# Side-chain replacements in a minibinder against a RidA family protein

The binder covers a mostly helical patch on a RidA family protein from Rhodobacterales. Alanines and a glycine make up much of this surface, with polar and charged side chains around them. The binder is a helical miniprotein of 70 residues that faces the patch with its first two helices. Nothing here has been made or assayed, and all structures and outcomes are computed.

Target sequence: MAQSIHVPGLQHTPPIPNAARVGPLLESGGIVGVDPATRQVPEDLAGQCAQMFANMRAILAAAGAEPSQVVKLTVWMVPGAGKEALDAEWLAMWPDAAQRPARQTFDGALKAPVRIQCAFTAWGGVKPHPTKVAAV

Starting binder sequence: GLSGPERLAERQRRLAMAREAIREFRAEGLEVTDKDKAEVYFAYLHVPLREAKRLLRALRRRLRRRQRRQ

Modelled complex:
Amino acid sequence: MAQSIHVPGLQHTPPIPNAARVGPLLESGGIVGVDPATRQVPEDLAGQCAQMFANMRAILAAAGAEPSQVVKLTVWMVPGAGKEALDAEWLAMWPDAAQRPARQTFDGALKAPVRIQCAFTAWGGVKPHPTKVAAV
Amino acid sequence: GLSGPERLAERQRRLAMAREAIREFRAEGLEVTDKDKAEVYFAYLHVPLREAKRLLRALRRRLRRRQRRQ
């Protein structure tokens, strides 16, 4: 049975979770740059990228997972969008070139005002809290 | 260090600061490109706050110079 992962403020309108886990496999739903406090997306692409990655970190954390467990990031962007903001967040999350996940970017028919969306696949078990690991 | 929930909350505060800074630049009459906006978000999300504020002051000066040359 899948374990459903929910993050307060990131709830979808349909009755679906933010992510689901079966054993070591963790799959996210669609992740957009919605501000969890206001339920609005920023007007600009850069703001949406930054918020989308912040939301991804929140979903990973709620699942007991870390960026290092992500195997693939799939991204949809409105046609013609530049990738500067996306790449900045990507490099910040995965700074080591030897340890980056796969990435595939598509032009997408995204519903306005959304200009970027992503989804990830991750592999690995639930990670211990960093404080507990340090205590070992 | 900050707990997982505390780090997430700090990121939301930093995102709000970035949006406010962009609004302030525009209210000053400065043109802010998508590349400039990405720089603002990066500074507030991935650089220590004191340094981020210093970078934003430098960016404001650069934007003023760029606009005057047009």
């Amino acid at each position: 049975m899948a374990q459903s992962i929910h993050v307060p403020g990131l709830q979808h309108t349909p009755p679906i979770p933010n992510a689901a886990r079966v054993g070591p496999l963790l799959e996210s739903g669609g992740i957009v740059g919605v501000d969890p406090a206001t339920r609005q997306v920023p007007e600009d692409l850069a703001g949406q990228c930054a918020q989308m990655f912040a939301n991804m970190r929140a979903i990973l954390a709620a699942a007991g997972a870390e960026p290092s467990q992500v195997v693939k990031l799939t991204v949809w962007m409105v046609p013609g969008a530049g990738k500067e903001a996306l790449d900045a967040e990507w490099l910040a999350m995965w700074p080591d070139a030897a340890q980056r996940p796969a990435r595939q970017t598509f032009d997408g028919a995204l519903k306005a005002p959304v200009r970027i969306q992503c989804a990830f696949t991750a592999w690995g078990g639930v990670k211990p809290h960093p404080t507990k690991v340090a205590a070992v | 260090g900050l707990s997982g929930p505390e780090r997430l909350a700090e990121r939301q505060r930093r995102l709000a600061m970035a949006r406010e800074a962009i609004r302030e630049f525009r209210a000053e009459g400065l043109e802010v490109t998508d590349k400039d906006k990405a720089e603002v978000y990066f500074a507030y999300l991935h650089v220590p706050l004191r340094e981020a504020k210093r970078l934003l002051r430098a960016l404001r000066r650069r934007l003023r110079r760029r606009q005057r040359r047009q």

At the start, binder helix 1 runs past target Ala50, Gln51 and Arg57, while helix 2 reaches from target Asp44 across to Glu89 and Ala92. Every replacement is in the binder. Each variant is built on, and compared with, the best design so far, called the incumbent.

## Variant 1: aspartate in place of Tyr41

With aspartate in place of Tyr41, the design ranks worse, and the tyrosine stays. This helix 2 residue lies over target Ala46, Gly47 and Ala50, whereas the variant has no reliable docked arrangement. Such small target residues leave room for a broad ring, and a short, charged side chain probably cannot cover them.

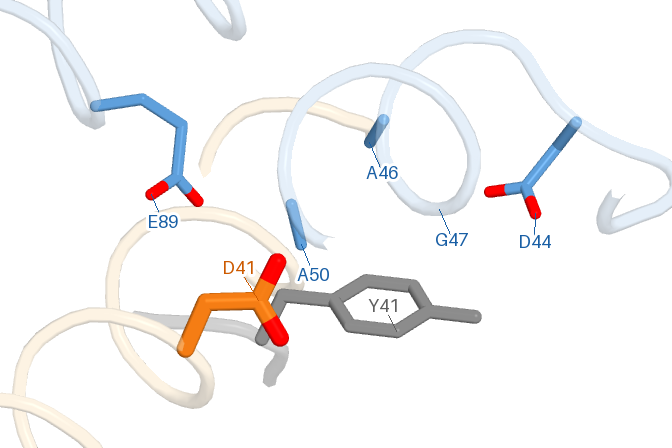
Aspartate (orange) in place of Tyr41 (gray), with target residues including Ala46, Gly47 and Ala50 in blue. Here and below, any dashes link polar atoms that lie close in one sampled model; a bond that most other predictions lack is treated as absent in the text.

## Variant 2: tyrosine in place of Leu45, arginine in place of Ala52

Tyrosine in place of Leu45 and arginine in place of Ala52 give a poorer predicted binder, and both are dropped. Binder Leu45, on helix 2, rests against target Ala50, while binder Ala52, on helix 3, has no lasting contact. The variant cannot be placed with confidence. Crowding by the tyrosine is plausible, but the two effects are not separated.

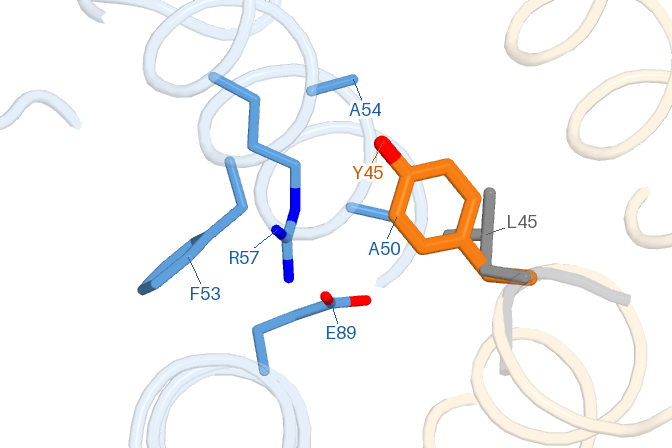
Tyrosine in place of Leu45, with target Ala50, Phe53, Ala54 and Glu89.

## Variant 3: glutamate in place of Leu8, asparagine in place of Arg11, arginine in place of Leu15

Helix 1 receives glutamate in place of Leu8, asparagine in place of Arg11 and arginine in place of Leu15, and the modelled interface improves greatly. This variant becomes the incumbent.

Where Leu8 leans on target Arg57 and Ala58, Glu8 only grazes target Ala54. Asn11 has no steady partner, but removes a positive charge from beside target Arg57. Arg15 keeps the leucine's contact with target Ala50, though not with Gln51.

The binder also shifts. Its Asp34 and Lys37 form salt bridges with target Arg115 and Asp44, respectively, and its Ala38 meets target Glu84. Binder Gln12, Arg19 and Leu45 give up their respective holds on target Pro36, Asp35 and Ala50. The gain may come from this repositioning, and no single replacement can be credited.

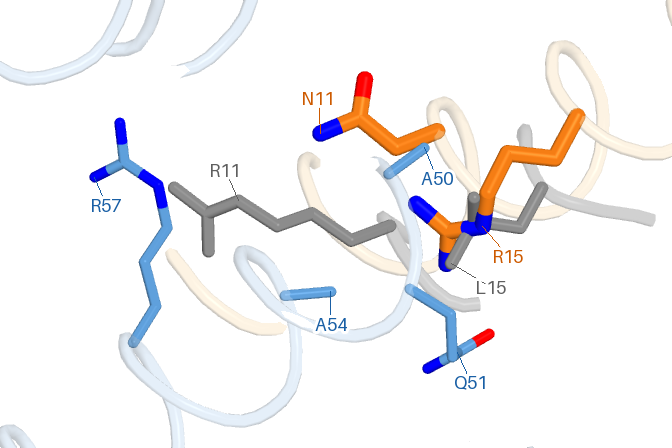
Arginine in place of Leu15 and asparagine in place of Arg11, with target Ala50, Gln51, Ala54 and Arg57.

## Variant 4: arginine in place of Lys37, valine in place of Phe42, lysine in place of His46

Arginine in place of Lys37, valine in place of Phe42 and lysine in place of His46 are together predicted to be very damaging. In the incumbent, which stands, Lys37 pairs with target Asp44, Phe42 brushes target Ala88, and His46 hydrogen-bonds to target Glu89 while touching Ala92. No dependable complex emerges, perhaps because so much of the helix 2 face changes at once.

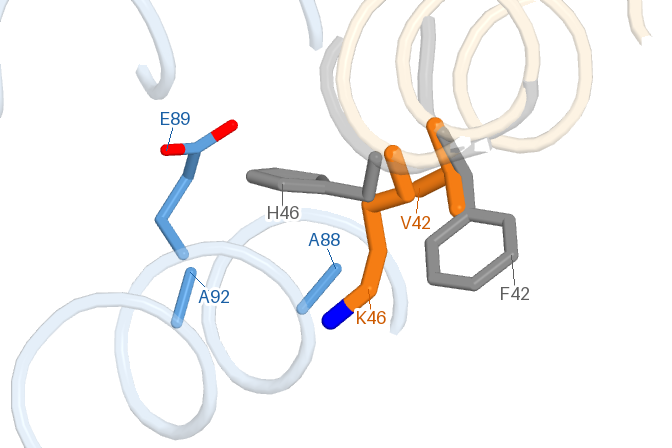
Lysine in place of His46 and valine in place of Phe42, overlaid on the earlier pose with target Ala88, Glu89 and Ala92.

## Variant 5: arginine in place of Asn11, alanine in place of Leu56

The design ranks better with arginine in place of Asn11 and alanine in place of Leu56, and both carry forward. The restored Arg11 lies against target Arg57 despite their like charges. Binder Glu8 now forms a salt bridge with that same target arginine, possibly offsetting the repulsion, and binder Arg15 gains contact with target Gln51. Position 56, on helix 3, has no steady target contact before or after, so its share is unknown.

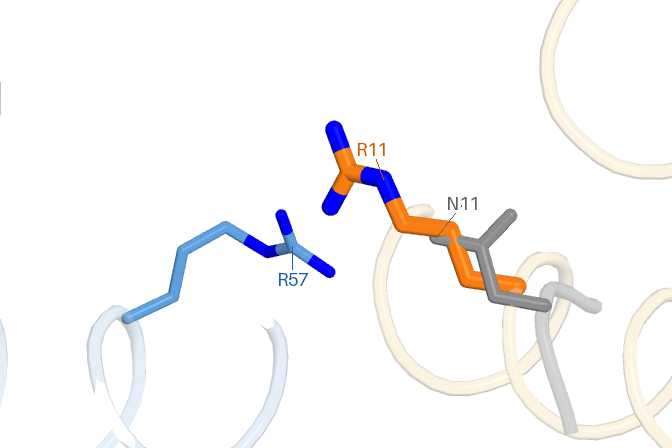
Arginine in place of Asn11, with target Arg57.

## Variant 6: lysine in place of Leu45

Lysine in place of Leu45 is computed to be strongly unfavorable and is discarded. The leucine only skims target Ala50 and Glu89, yet the variant has no trustworthy placement. These light contacts do not explain so large an effect, though partly burying a charge could be costly.

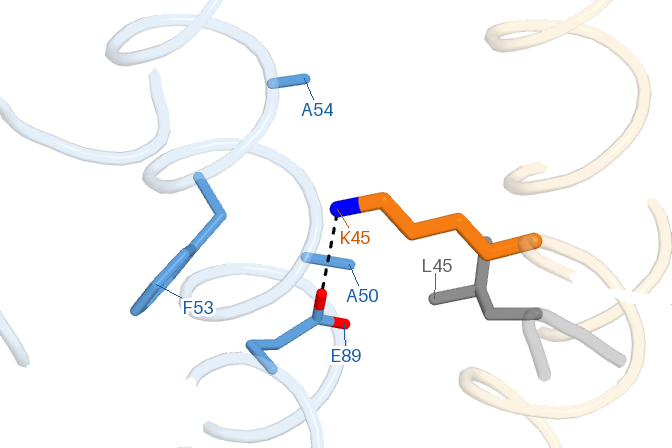
Lysine in place of Leu45, with target Ala50, Phe53, Ala54 and Glu89.

## Variant 7: aspartate in place of Glu8

Aspartate in place of Glu8 makes a much poorer predicted binder, so glutamate remains. Glu8 lies along target Arg57 and forms a salt bridge with it, while the variant's docking is uncertain. Aspartate has the same charge but is one methylene shorter, which suggests that reach matters.

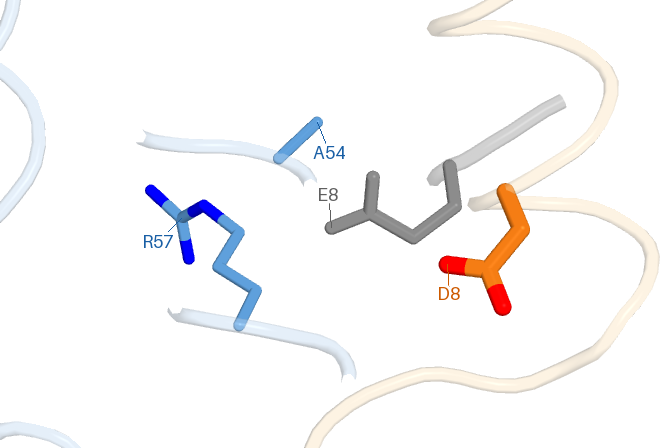
Aspartate in place of Glu8, with target Ala54 and Arg57.

## Variant 8: histidine in place of Lys35, methionine in place of His46

With histidine in place of Lys35 and methionine in place of His46, the design ranks far worse and is set aside. The incumbent's Lys35 touches target Glu84, and its His46 engages target Glu89 and Ala92. The variant yields no convincing complex. Methionine cannot donate the histidine's hydrogen bond to target Glu89, a possible cause that this pair does not isolate.

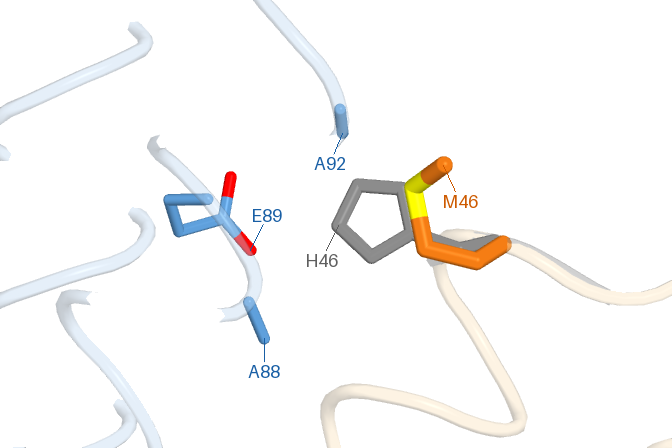
Methionine in place of His46, overlaid on the earlier pose with target Ala88, Glu89 and Ala92.

## Variant 9: serine in place of Lys37

Serine in place of Lys37 is predicted to be highly advantageous, giving a new incumbent. The serine still touches target Asp44, but the salt bridge to that residue passes to binder Arg26 on helix 1. Binder Ile22 also reaches target Asp44, and binder Phe42 settles against target Ala88. In exchange, binder Ala38 eases away from target Glu84 and Ala85, and binder Tyr41 leaves target Ala50. The smaller side chain apparently lets helix 1 approach the acidic loop, outweighing the loss of the lysine's own bridge.

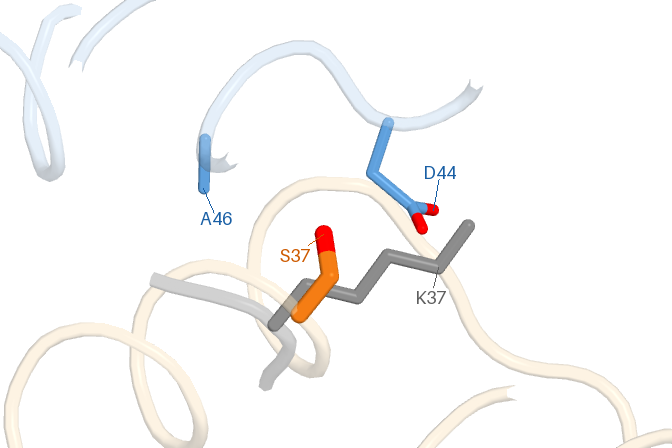
Serine in place of Lys37, with target Asp44 and Ala46.

## Variant 10: asparagine in place of Tyr41

With asparagine in place of Tyr41, the modelled interface deteriorates sharply, and the incumbent holds. Asn41 reaches target Ala46 but not Gly47, and binder Ile22 loses target Asp44. New contacts with target Ala85 and Ala92 do not compensate. Since a neutral side chain also loses ground here, the missing ring seems to matter regardless of charge.

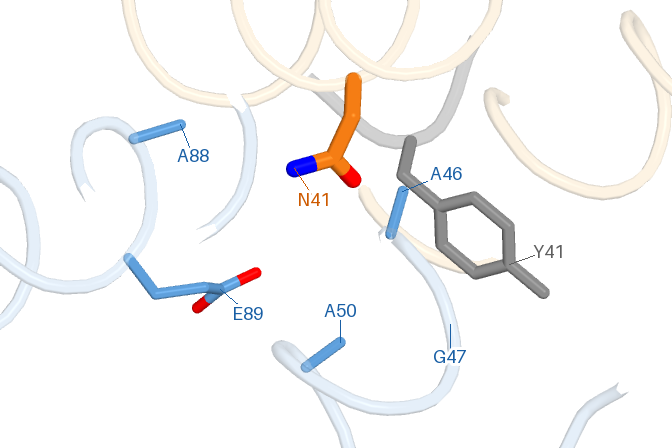
Asparagine in place of Tyr41, with target Ala46, Gly47 and Ala50.

## Variant 11: glutamate in place of Arg11, lysine in place of Arg15

Glutamate in place of Arg11 with lysine in place of Arg15 is computed to be unfavorable, and neither is kept. Glu11 forms a salt bridge with target Arg57, but binder Glu8 loses its own, and binder Arg7 brings a like charge close. Lys15 retains target Ala50 and the hydrogen bond to Gln51, with less packing. The new bridge may simply displace an existing one.

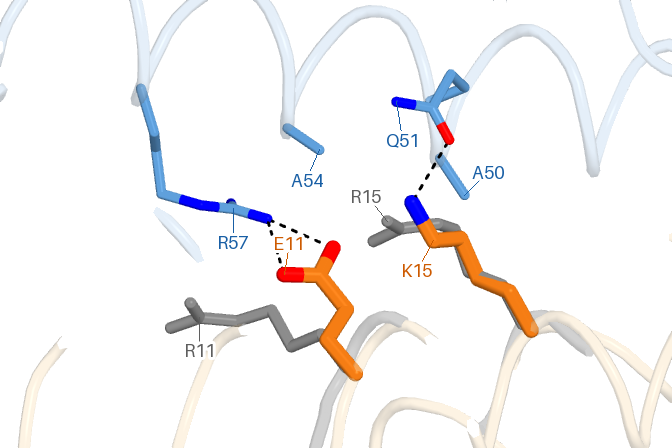
Lysine in place of Arg15 and glutamate in place of Arg11, with target Ala50, Gln51 and Arg57.

## Variant 12: glutamine in place of Arg11, tyrosine in place of Arg15, threonine in place of Tyr41

Combining glutamine in place of Arg11, tyrosine in place of Arg15 and threonine in place of Tyr41 ranks far worse, leaving the incumbent unchanged. The original side chains span target Ala46, Gly47, Ala50, Gln51 and Arg57, and without them the binder's position is unresolved. Losing the ring at position 41 may contribute, as earlier single replacements suggest.

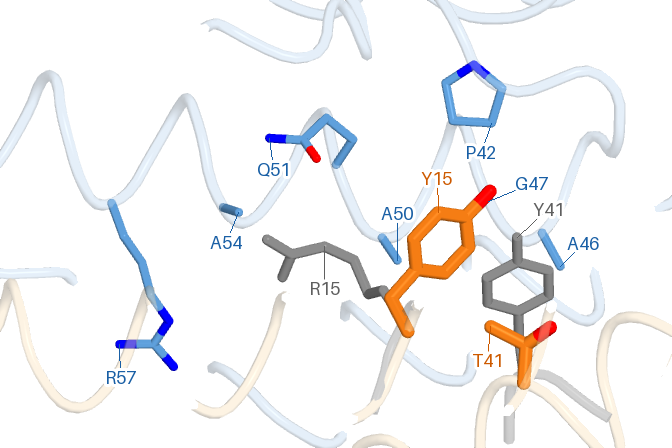
Tyrosine in place of Arg15 and threonine in place of Tyr41, with target Ala46, Gly47, Ala50 and Gln51.

## Variant 13: serine in place of Ala38

Serine in place of Ala38 is predicted to be tolerated, ranking about level with the incumbent, which stays. Either residue makes only glancing contact from helix 2 with target Ala46, Glu84 and Ala85. The added hydroxyl appears to fit without finding a partner.

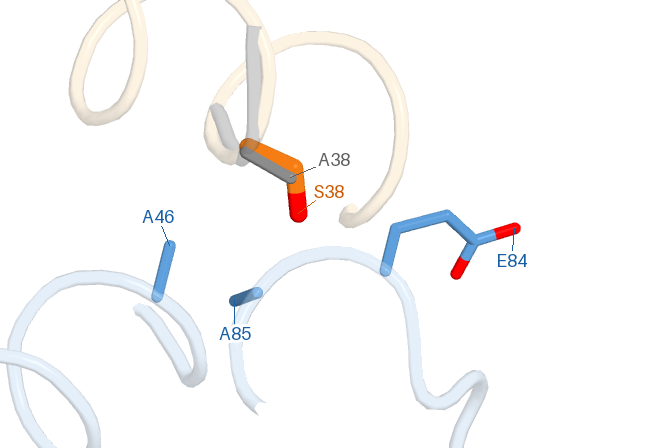
Serine in place of Ala38, with target Ala46, Glu84 and Ala85.

## Variant 14: tryptophan in place of Glu8

Tryptophan in place of Glu8 produces a far poorer predicted binder and is not adopted. The ring rests on target Ala54 and Arg57 but cannot form the salt bridge. Binder Arg11 also leaves target Arg57, and binder Arg15 loses its hydrogen bond to target Gln51. Bulk seems a weak substitute for this polar network.

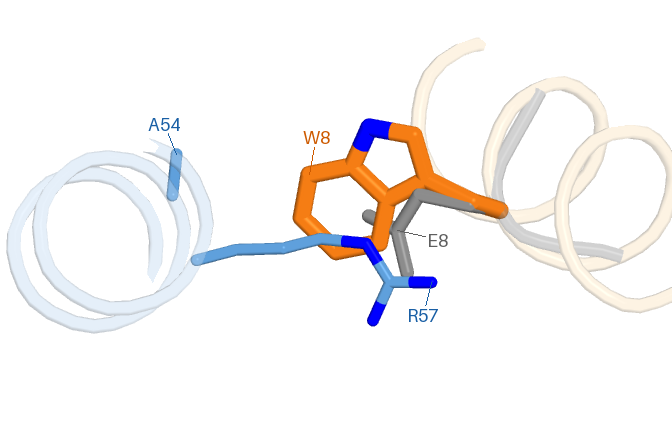
Tryptophan in place of Glu8, with target Ala54 and Arg57 and the old binder overlaid on the new pose.

## Variant 15: isoleucine in place of Glu8, glutamate in place of Arg26, phenylalanine in place of Tyr41

With isoleucine in place of Glu8, glutamate in place of Arg26 and phenylalanine in place of Tyr41, the modelled interface deteriorates greatly, and none is retained. Ile8 loses the bridge to target Arg57. Arg26 pairs with target Glu43 and Asp44, whereas Glu26 sets a negative charge beside target Glu43. Phe41 still covers target Ala46 and Gly47 and adds Asp44, which binder Ile22 and Ser37 release. The lost salt bridges are the likelier cause, although phenylalanine is not assessed alone.

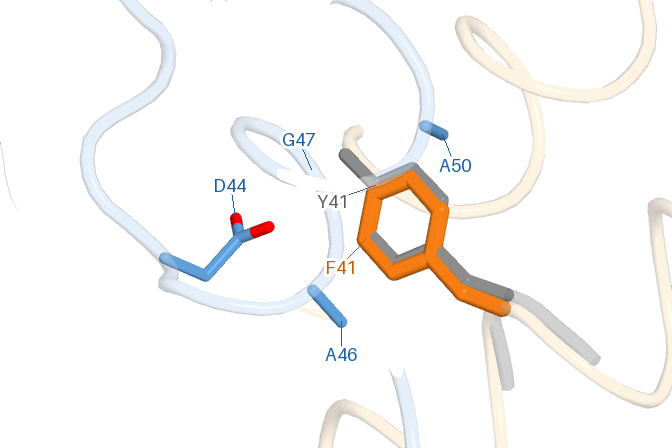
Phenylalanine in place of Tyr41, with target Asp44, Ala46, Gly47 and Ala50.

## Variant 16: methionine in place of Arg15, aspartate in place of Ser37

Methionine in place of Arg15 plus aspartate in place of Ser37 ranks worse, and the incumbent remains. Met15 lies against target Ala50 and Gln51 without the hydrogen bond, and Asp37 puts an acid next to target Asp44. Binder Ile22 loses that residue, and binder Arg26 loses its bridge to target Glu43. Repulsion at the loop, the missing hydrogen bond, or both could be responsible.

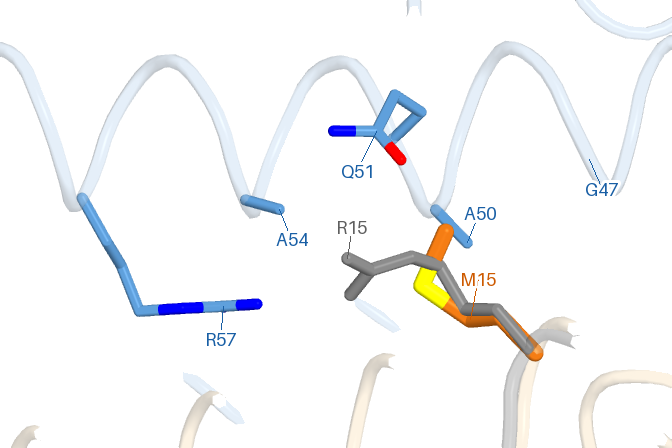
Methionine in place of Arg15, with target Ala50, Gln51 and Arg57.

## Variant 17: arginine in place of Lys35, alanine in place of Phe42, tyrosine in place of Leu45

Arginine in place of Lys35, alanine in place of Phe42 and tyrosine in place of Leu45 are jointly predicted to be severely damaging, and all are dropped. In the incumbent, Lys35 meets target Glu84, Phe42 covers target Ala88, and Leu45 grazes target Ala50 and Glu89. No reliable bound structure results. Removing one ring and adding another may spoil the fit of helix 2.

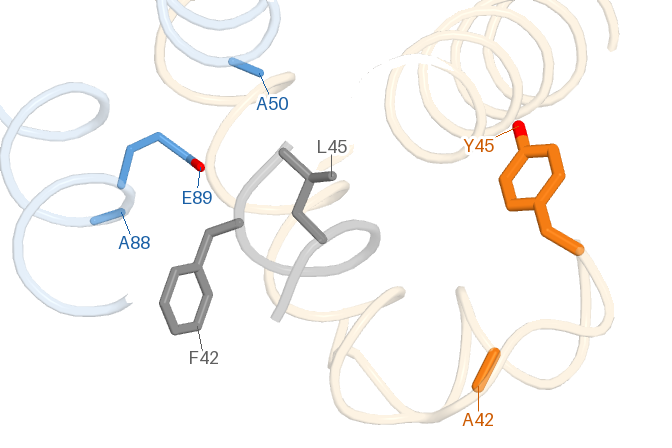
Tyrosine in place of Leu45 and alanine in place of Phe42, overlaid on the earlier pose with target Ala50, Ala88 and Glu89.

## Variant 18: methionine in place of Ile22, histidine in place of Lys35

Methionine in place of Ile22 with histidine in place of Lys35 is computed to be roughly neutral, so the incumbent is kept. Met22 preserves the contact with target Asp44, His35 hydrogen-bonds to target Glu84, and binder Arg26 adds packing against target Glu43. Tolerance of His35 here points toward Met46 as the problem in variant 8, although the surrounding sequence differs.

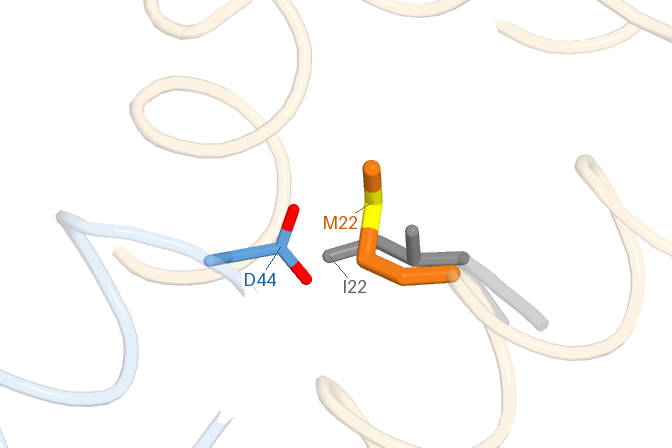
Methionine in place of Ile22, with target Asp44.

## Variant 19: glutamate in place of Arg11

On its own, glutamate in place of Arg11 ranks worse, and arginine stays. A salt bridge to target Arg57 replaces the like-charge pairing, and binder Arg7 gains a hydrogen bond to the backbone of target Ala92. However, binder Arg15 abandons target Ala50 and Gln51 to pair with target Glu89. The better local charge match may cost more elsewhere on helix 1 than it returns.

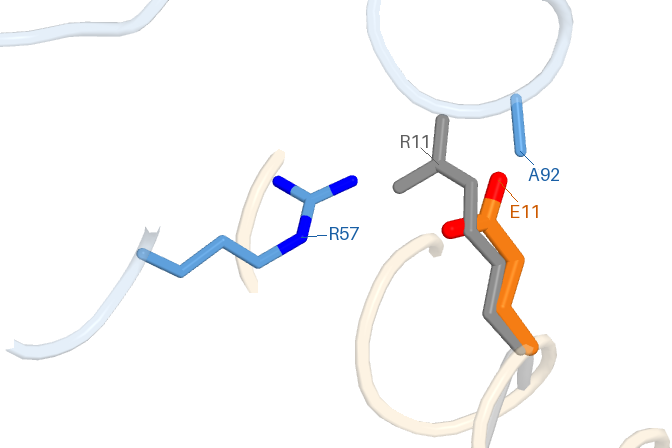
Glutamate in place of Arg11, with target Arg57 and Ala92 and the old binder overlaid on the new pose.

## The resulting design

Variant 9 is the best overall, ranking far better than the start with a confidently predicted interface. It carries glutamate in place of Leu8, arginine in place of Leu15, serine in place of Lys37 and alanine in place of Leu56.

Final binder sequence: GLSGPEREAERQRRRAMAREAIREFRAEGLEVTDKDSAEVYFAYLHVPLREAKRLARALRRRLRRRQRRQ

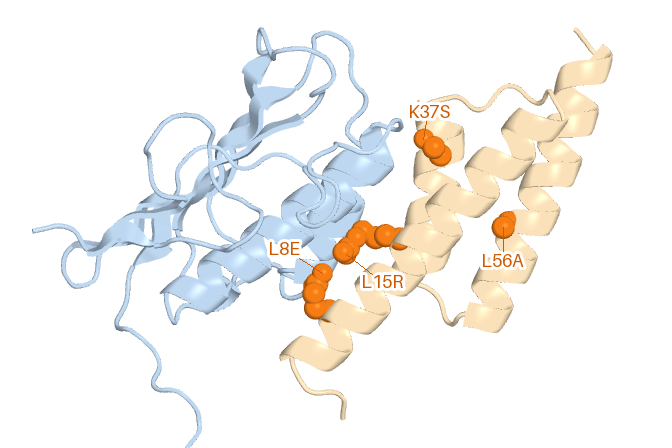
The final complex, with the target pale blue, the binder pale orange and side chains that differ from the start as orange spheres.

## What this target wants from a binder

On binder helix 1, the predictions favor glutamate at position 8, long enough to pair with target Arg57, and arginine at 11 despite its like charge. Binder Arg15 supplies both packing and a hydrogen bond at target Gln51. At the target's Glu43 and Asp44 loop, the favored arrangement has arginine at binder position 26, a small serine at 37 and a nonpolar side chain at 22.

On helix 2, the predictions favor the ring of Tyr41 over target Ala46 and Gly47. The best design also pairs binder Asp34 with target Arg115, Phe42 with target Ala88 and His46 with target Glu89, though none of these is varied alone. Binder positions 22, 35 and 38 appear to allow some change.

The predictions argue against shortening or enlarging Glu8, an acid at 11, small polar residues at 41 and lysine at 45. With less certainty, they also disfavor tyrosine at 45 and acids facing the target's acidic loop. A salt bridge is best judged together with the neighboring contacts it preserves or displaces.